Engineer: The target is aminopeptidase YpdF from Gammaproteobacteria, possibly just one domain of it: MTLLASLRDWLTEQQLDAMVLSSRQNKQPHLGISTGSGYVVISHESAHILLDSRYYADVEARTQGYQLHLLDATGDAANLLI

The starting binder is a nanobody, numbered sequentially rather than by an antibody scheme: QVQLVESGGGLVQAGDSLRLSCAASGRTNNIFSMGWFRQAPGKERERVASILLFDGTTDYADSVKGRFTISRDNAKRTLYLQMNTLKPEDTAVYYCAAQSLSGRRYWGQGTQVTVSS

This is the structural model for those sequences.
């Protein structure tokens, strides 16, 4: 069972739509690096990585199956509109 | 802080439609998910529908699939729930919810939907 499949089973067990991973330890398996900044968001149907410009290109080059979003200096993602 | 205000509830007959609105205000730029929950008297709150703001992916409870549609208007900062073919079982207080990247969840005050047979 893949890491995402295991996390999605857990979402089902907890009756949650999505989870946010913010700790270095929880993010590292998804990012391939250890960083205190940024987020990983996992839903039943999608997976997202949010990183500032320092790490974005490196992580983008090494990951597959995630949609990447660039965080600005305030921690906002340009494409998280409401 | 994020504030959510629901509107559009009311008393309708089975088979009718209603559209609920949820106006969001405050610091909304870190909200990644919004949704509708409902709670009938004596029952636990249940998820009705959700939308991920990243890509618009929606998910629905089985009991409402095909009858309810969640949507948003980003310019108005408003989330909608179109409820068609209403049944008495849909009677509940409906709550708008939003979840931030920091893990905090925000709730509206709720709007009552009552469906008479």
């Amino acid at each position: 069972m893949t890491l995402l499949a295991s996390l999605r089973d857990w979402l089902t067990e907890q009756q949650l739509d999505a989870m946010v991973l913010s700790s270095r330890q929880n993010k590292q398996p998804h990012l391939g690096i250890s960083t205190g900044s940024g987020y990983v968001v996992i839903s039943h149907e999608s997976a997202h990585i949010l990183l500032d410009s320092r790490y974005y290109a490196d992580v983008e080059a090494r990951t597959q199956g995630y949609q990447l979003h660039l965080l600005d200096a305030t921690g906002d993602a340009a494409n998280l509109l409401i | 802080q994020v504030q959510l205000v629901e509107s559009g509830g009311g008393l309708v007959q089975a088979g009718d439609s209603l559209r609920l609105s949820c106006a969001a205000s405050g610091r909304t730029n870190n909200i990644f998910s919004m949704g509708w929950f409902r709670q009938a008297p004596g029952k636990e709150r249940e998820r009705v529908a959700s939308i991920l703001l990243f890509d618009g992916t929606t998910d629905y409870a089985d009991s409402v699939k095909g009858r309810f549609t969640i949507s948003r208007d980003n310019a108005k900062r408003t989330l909608y729930l179109q409820m068609n073919t209403l049944k008495p079982e849909d009677t509940a207080v409906y709550y708008c919810a939003a979840q931030s990247l920091s893990g905090r969840r925000y709730w509206g005050q709720g709007t009552q939907v009552t469906v008479s047979s």

What does the site look like?

Analyst: The target offers strands bearing V20, Y39, V41, H48, L50 and H69, bordered by loops that include acidic D17 and E45. Every structure and binding outcome here comes from computation, not from experiment.

Engineer: Step 1 is N29L/D55G. N29 in CDR1 hydrogen-bonds to target D76, while D55 in CDR2 grazes target S46, H48 and Q67. What happens?

Analyst: The pair is computed to be unfavorable, and no reliable pose emerges. Leucine cannot keep the hydrogen bond and glycine may loosen the loop, but either could be responsible.

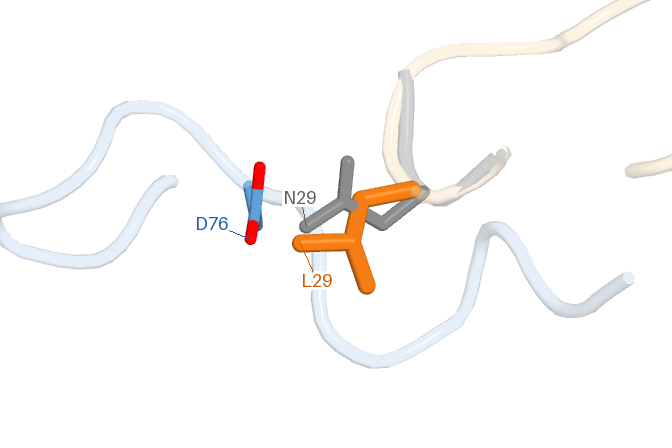
N29L is overlaid on the earlier pose near target D76, with the old side chain gray, the new one orange and target residues blue. Each close-up shows one of several predicted models, with close polar atoms joined by dashes; the text counts only contacts that most of the models share.

Engineer: Step 2 is F32Y. This CDR1 phenylalanine rests against target A18, V20 and V41.

Analyst: Predicted affinity is essentially unchanged, so the starting design remains the current lead. Tyrosine keeps V20 and V41 but leaves A18. The hydroxyl appears tolerated, with no evident benefit here.

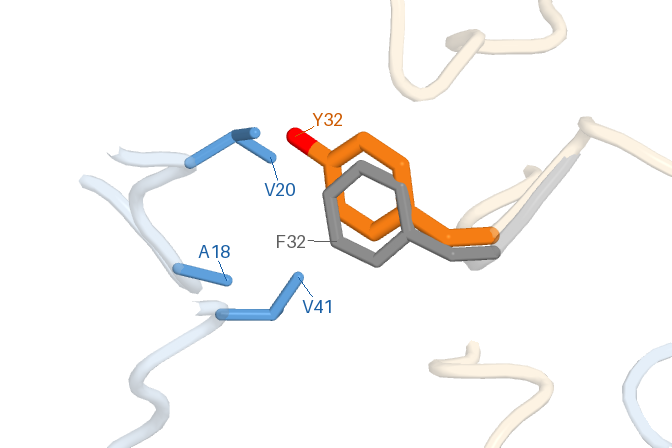
F32Y is shown with target A18, V20 and V41.

Engineer: Step 3 is F32L/F54H. Besides that CDR1 ring, it changes F54 in CDR2, which lies against target V41, H48, L50, H69 and L80.

Analyst: This variant is expected to be a weaker binder, and its placement is uncertain. Leucine is smaller and histidine more polar, so both could erode nonpolar packing, though their effects cannot be separated.

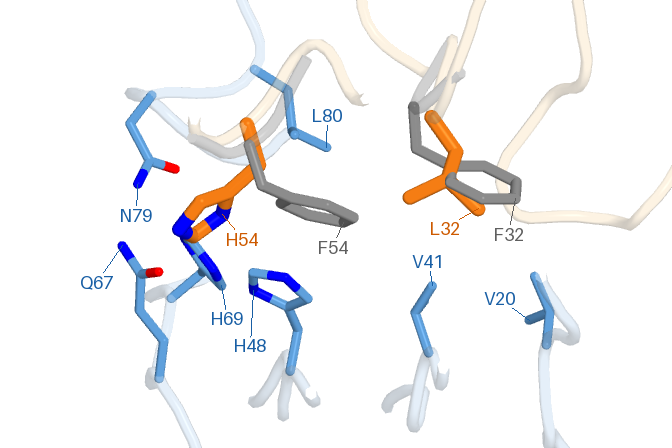
F32L/F54H is overlaid on the earlier pose near target V20, V41, H48, H69 and L80.

Engineer: What about step 4, N29R, replacing the asparagine that hydrogen-bonds to target D76?

Analyst: It is computed to be about neutral and is not kept. Arginine forms a salt bridge with D76, which may simply trade one polar contact for another of similar value.

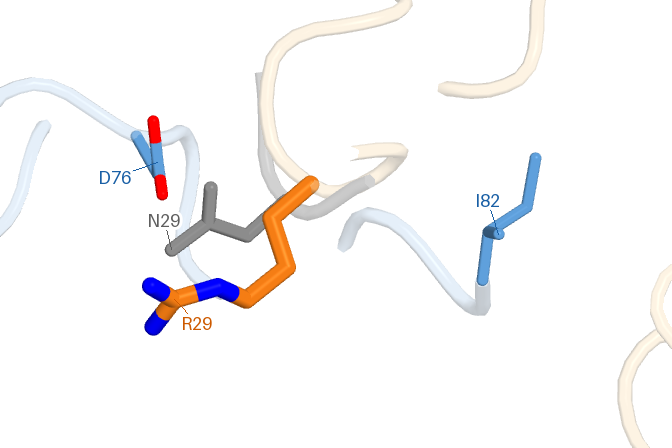
N29R is shown with target D76 and I82.

Engineer: Step 5 is F54Y alone, at the ring contacting the target patch around V41, L50 and H69.

Analyst: That is expected to reduce affinity. The pose is too uncertain to interpret, but the patch may have neither room nor a partner for a buried hydroxyl.

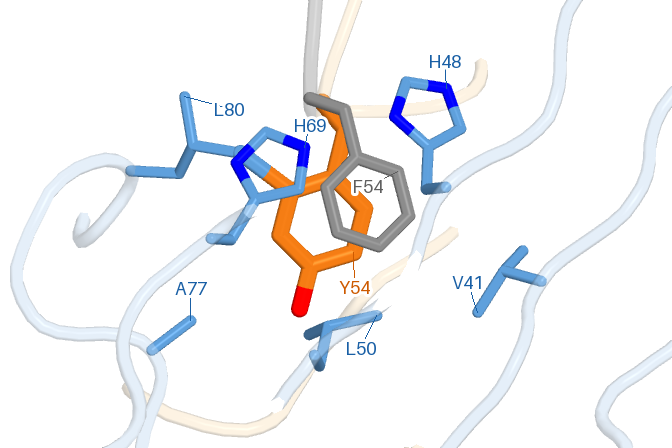
F54Y is shown with target V41, H48, L50, H69, A77 and L80.

Engineer: Step 6 is D55A, at the aspartate that only brushes target S46, H48 and Q67.

Analyst: It is expected to enhance affinity greatly and becomes the current lead. Alanine only skims target H48 and H69, but the pose shifts. Binder S33 gains a hydrogen bond to target D17, framework F37 settles against D17, and framework R47 gains a backbone hydrogen bond with target Q15. Binder D59 no longer sits near the like charge of D17, and N29 stops packing against target D76.

Removing a poorly paired charge beside F54 may permit a better fit. Glycine also removes it in step 1, so either the accompanying N29L or glycine's flexibility could explain that difference.

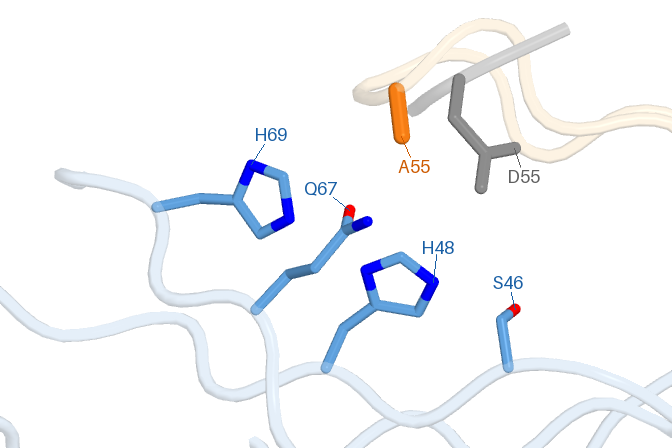
D55A is shown with target S46, H48, Q67 and H69.

Engineer: Step 7 is S50I/F54L, both in CDR2. S50 touches target D17, and F54 now covers target V41, H48, L50 and H69.

Analyst: Together they are expected to hurt badly, and the binder has no dependable pose. Isoleucine puts a greasy group beside a carboxylate, while leucine gives up a broad aromatic face. Either might matter.

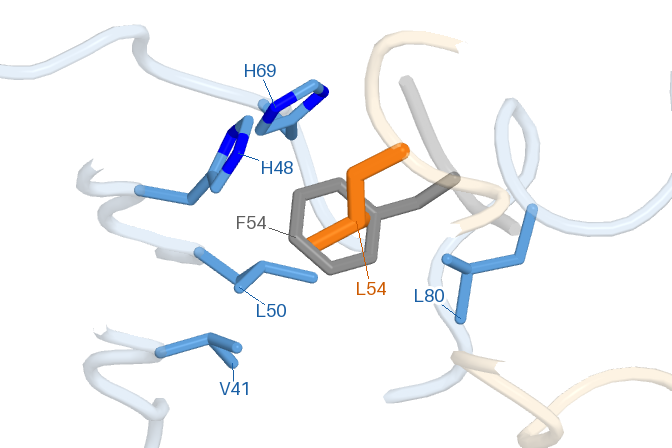
F54L is shown with target V41, H48, L50, H69 and L80.

Engineer: Step 8 is S50N, changing only that serine against target D17.

Analyst: This is computed to be favorable, so the current lead now carries S50N/D55A. Asparagine still contacts D17, and binder D59 gains a hydrogen bond to target S43. Binder S33 loses its bond to D17, as does Q99 to the target A18 backbone. A larger polar group may suit the acidic neighbor, though these exchanges do not clearly explain the gain.

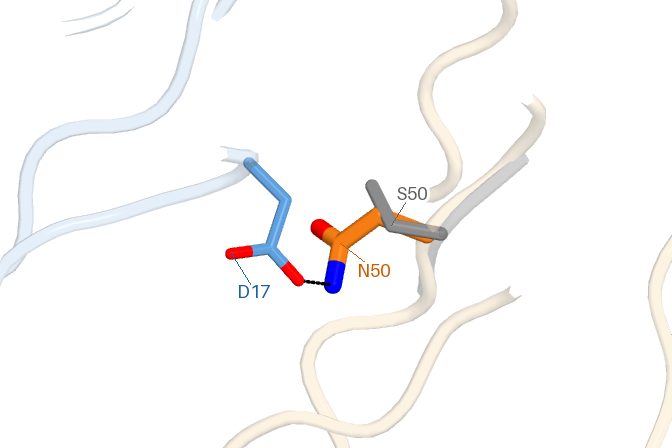
S50N is shown with target D17.

Engineer: Step 9 is S33V/F54L. S33 in CDR1 lightly touches target D17 and A18, and F54 still covers its patch on the target strands.

Analyst: A much weaker binder is expected, with no trustworthy pose. Both variants containing F54L fare very poorly, which casts suspicion on losing the ring, although neither isolates it.

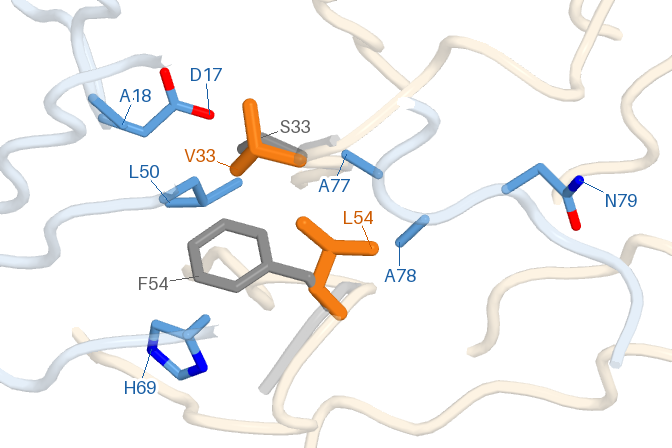
S33V/F54L is overlaid on the earlier pose near target D17, A18, L50 and H69.

Engineer: Step 10 is D59R. This CDR2 aspartate hydrogen-bonds to target S43 and the E45 backbone, while lying against E45's like charge.

Analyst: The substitution is computed to be strongly unfavorable. Arginine rests on target H44 and keeps neither bond. Binder R47 gains a salt bridge with target D17 but loses its bonds to target Q15 and H44, and F37 leaves D17. Aspartate's short reach and hydrogen-bond acceptors seem to outweigh the nearby repulsion.

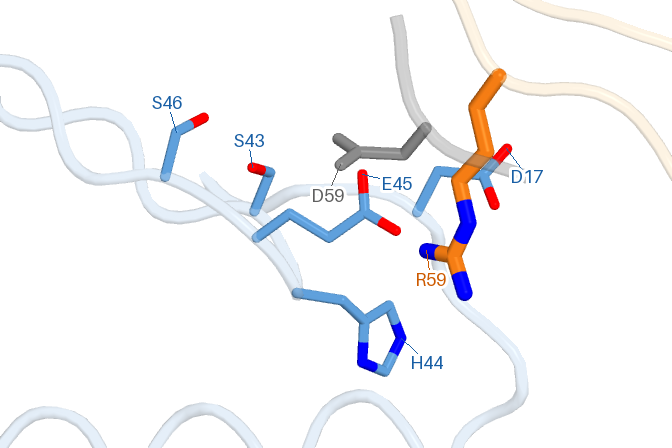
D59R is shown with target D17, S43, H44, E45 and S46.

Engineer: Step 11 is L52Y, at a CDR2 leucine nestled against target V41 and H48.

Analyst: Affinity is expected to fall sharply. Tyrosine contacts target A18 and S43 instead and hydrogen-bonds to the D17 backbone. The bonds from binder R47 to target Q15 and binder D59 to target S43 disappear. The ring probably does not fit the leucine's space and disturbs its neighbors.

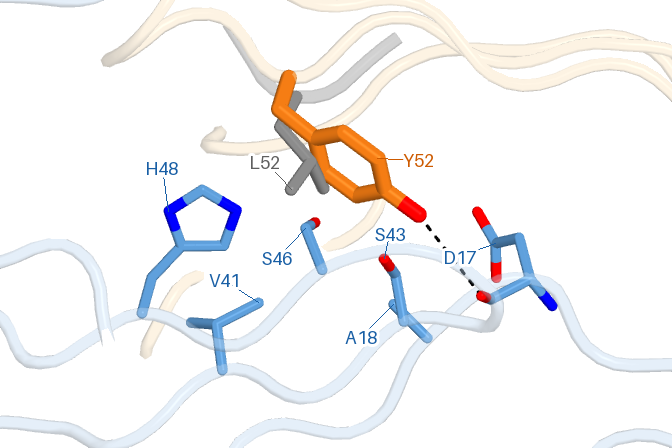
L52Y is shown with target D17, A18, V41, S43, S46 and H48.

Engineer: Step 12 is R105F. This CDR3 arginine lies along target L16, forms a salt bridge with D17 and hydrogen-bonds to the A18 backbone.

Analyst: It is expected to hurt severely, and no convincing pose remains. Phenylalanine supplies neither the charge nor the hydrogen-bond donors, which likely costs the binder an anchor.

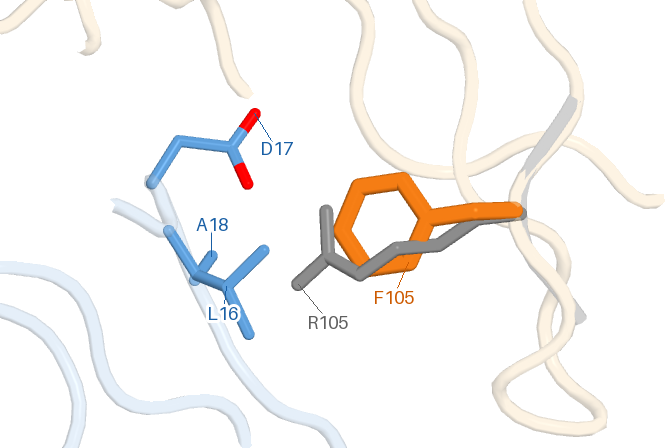
R105F is overlaid on the earlier pose near target L16, D17 and A18.

Engineer: Step 13 is S100F, where a CDR3 serine just reaches target V20.

Analyst: No real change in affinity is predicted, and the serine stays. Phenylalanine also makes only glancing contact with V20, so the extra bulk apparently finds little to cover.

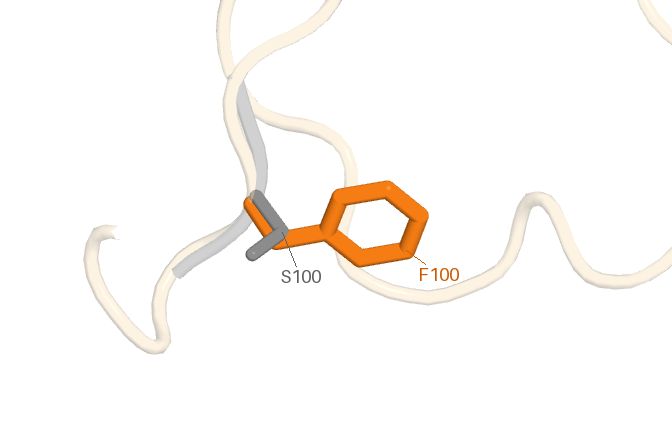
S100F is shown with no target residue close enough to draw.

Engineer: Step 14 is F32Y/L101Y. F32 now contacts target V20 and V41, and L101 in CDR3 touches target Y39.

Analyst: The pair is expected to enhance affinity, and both join the current lead. Y32 keeps its packing and hydrogen-bonds to the V20 backbone. Y101 spreads across target Y39, L50 and A77, and binder Q99 regains its bond to the target A18 backbone. Wider coverage and better backbone pairing could both contribute. F32Y alone is neutral in step 2, but in a different design, so credit cannot be assigned.

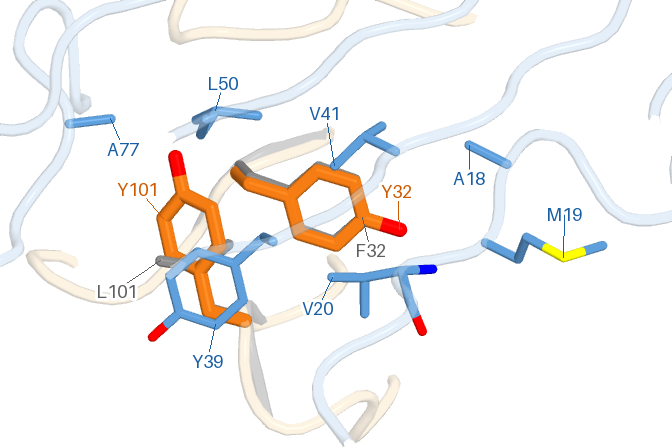
F32Y/L101Y is shown with target A18, M19, V20, Y39, V41, L50 and A77.

Engineer: Step 15 is L52D, again at the leucine against target V41 and H48.

Analyst: This is computed to be highly unfavorable, and the pose becomes unreliable. Burying a charge against valine is probably costly. Taken with L52Y, it suggests that the position needs both nonpolar character and moderate size.

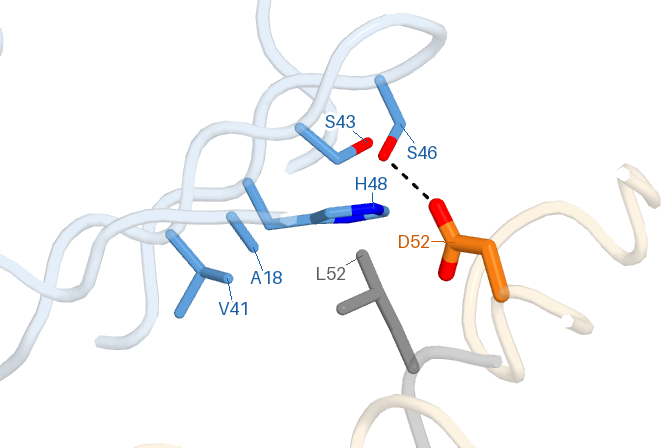
L52D is shown with target A18, V41, S43, S46 and H48.

Engineer: Step 16 is Y101Q, replacing the ring that spans target Y39, L50 and A77.

Analyst: Expect a weaker binder. Glutamine gives up those contacts and touches target L80. Binder Y32 shifts its backbone hydrogen bonding from target V20 to A18 and M19, while binder R47 loses contacts with target Q15 and D17. A broad ring appears to cover this surface better than a flexible amide.

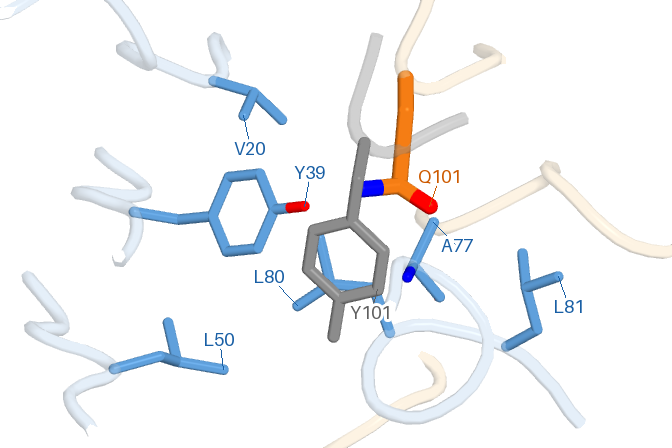
Y101Q is shown with target V20, Y39, L50, A77, L80 and L81.

Engineer: Step 17 is Y32L. The tyrosine sits on target V20 and V41 and hydrogen-bonds to the V20 backbone.

Analyst: It is expected to reduce affinity substantially. Leucine retains only the V20 packing, and the pose shifts, with binder F37 and R47 losing their packing against target D17 as S33 moves in. Since phenylalanine and tyrosine perform similarly in step 2, the lost ring may matter more than the lost hydroxyl.

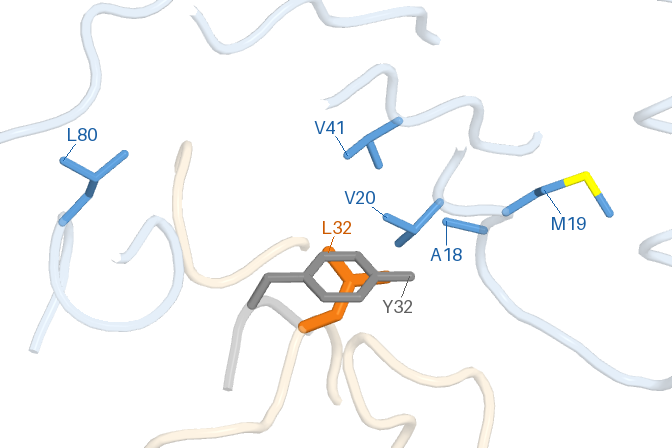
Y32L is shown with target A18, M19, V20, V41 and L80.

Engineer: Step 18 is N29M/D59H. N29 now only grazes target L80 and L81, while D59 bonds to target S43 and the E45 backbone.

Analyst: The combination is computed to be very unfavorable. Methionine remains peripheral, near target L81 and I82. Histidine contacts target H44 and E45 and hydrogen-bonds to E45, but the S43 bond is lost, along with binder R47's bond to target Q15. The resemblance to D59R points toward position 59, without clearing N29M.

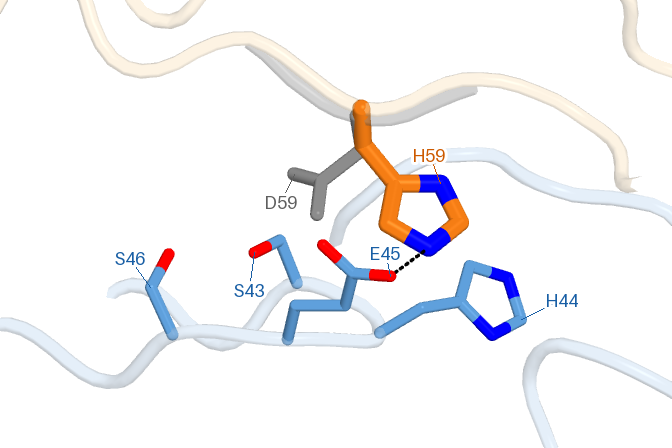
D59H is shown with target S43, H44, E45 and S46.

Engineer: Which design comes out best overall?

Analyst: The one from step 14, carrying F32Y/S50N/D55A/L101Y. It has a confidently modelled interface and is expected to be a much stronger binder than the start. Its sequence is: QVQLVESGGGLVQAGDSLRLSCAASGRTNNIYSMGWFRQAPGKERERVANILLFAGTTDYADSVKGRFTISRDNAKRTLYLQMNTLKPEDTAVYYCAAQSYSGRRYWGQGTQVTVSS

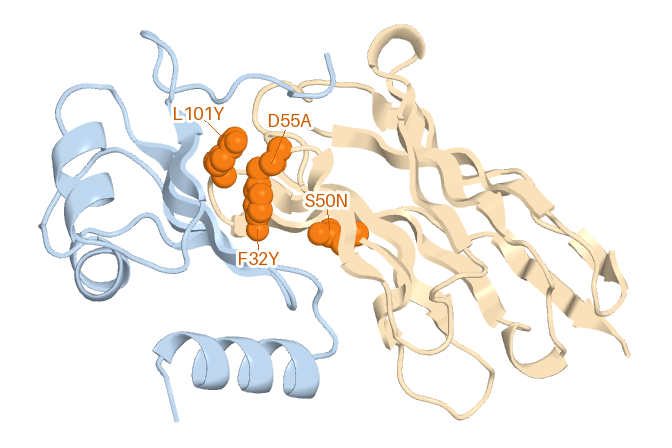
The final complex shows the target in pale blue, the binder in pale orange and the substituted side chains as orange spheres.

Engineer: So what does this target want from a binder?

Analyst: The predictions favor well-fitted nonpolar packing on its strands: an aromatic ring at binder position 32 over target V20 and V41, leucine at 52 against V41 and H48, phenylalanine at 54 over V41, H48, L50 and H69, and tyrosine at 101 across Y39, L50 and A77. Alanine is preferred to aspartate at binder position 55.

Around that core, they favor polar partners for the target's loops. Binder R105 pairs with target D17 and the A18 backbone, N50 sits beside D17, and D59 bonds to target S43 and the E45 backbone. Framework F37 and R47 add contacts along target Q15 to D17, and framework K65 forms a salt bridge with target E45.

They argue against shrinking the ring at binder position 32, a polar group at 54, charge or extra bulk at 52, glutamine at 101, and losing R105. Reversing D59's charge is also disfavored despite its acidic neighbor. Arginine at 29 and phenylalanine at 100, both at the binder's edge of the interface, offer no predicted gain.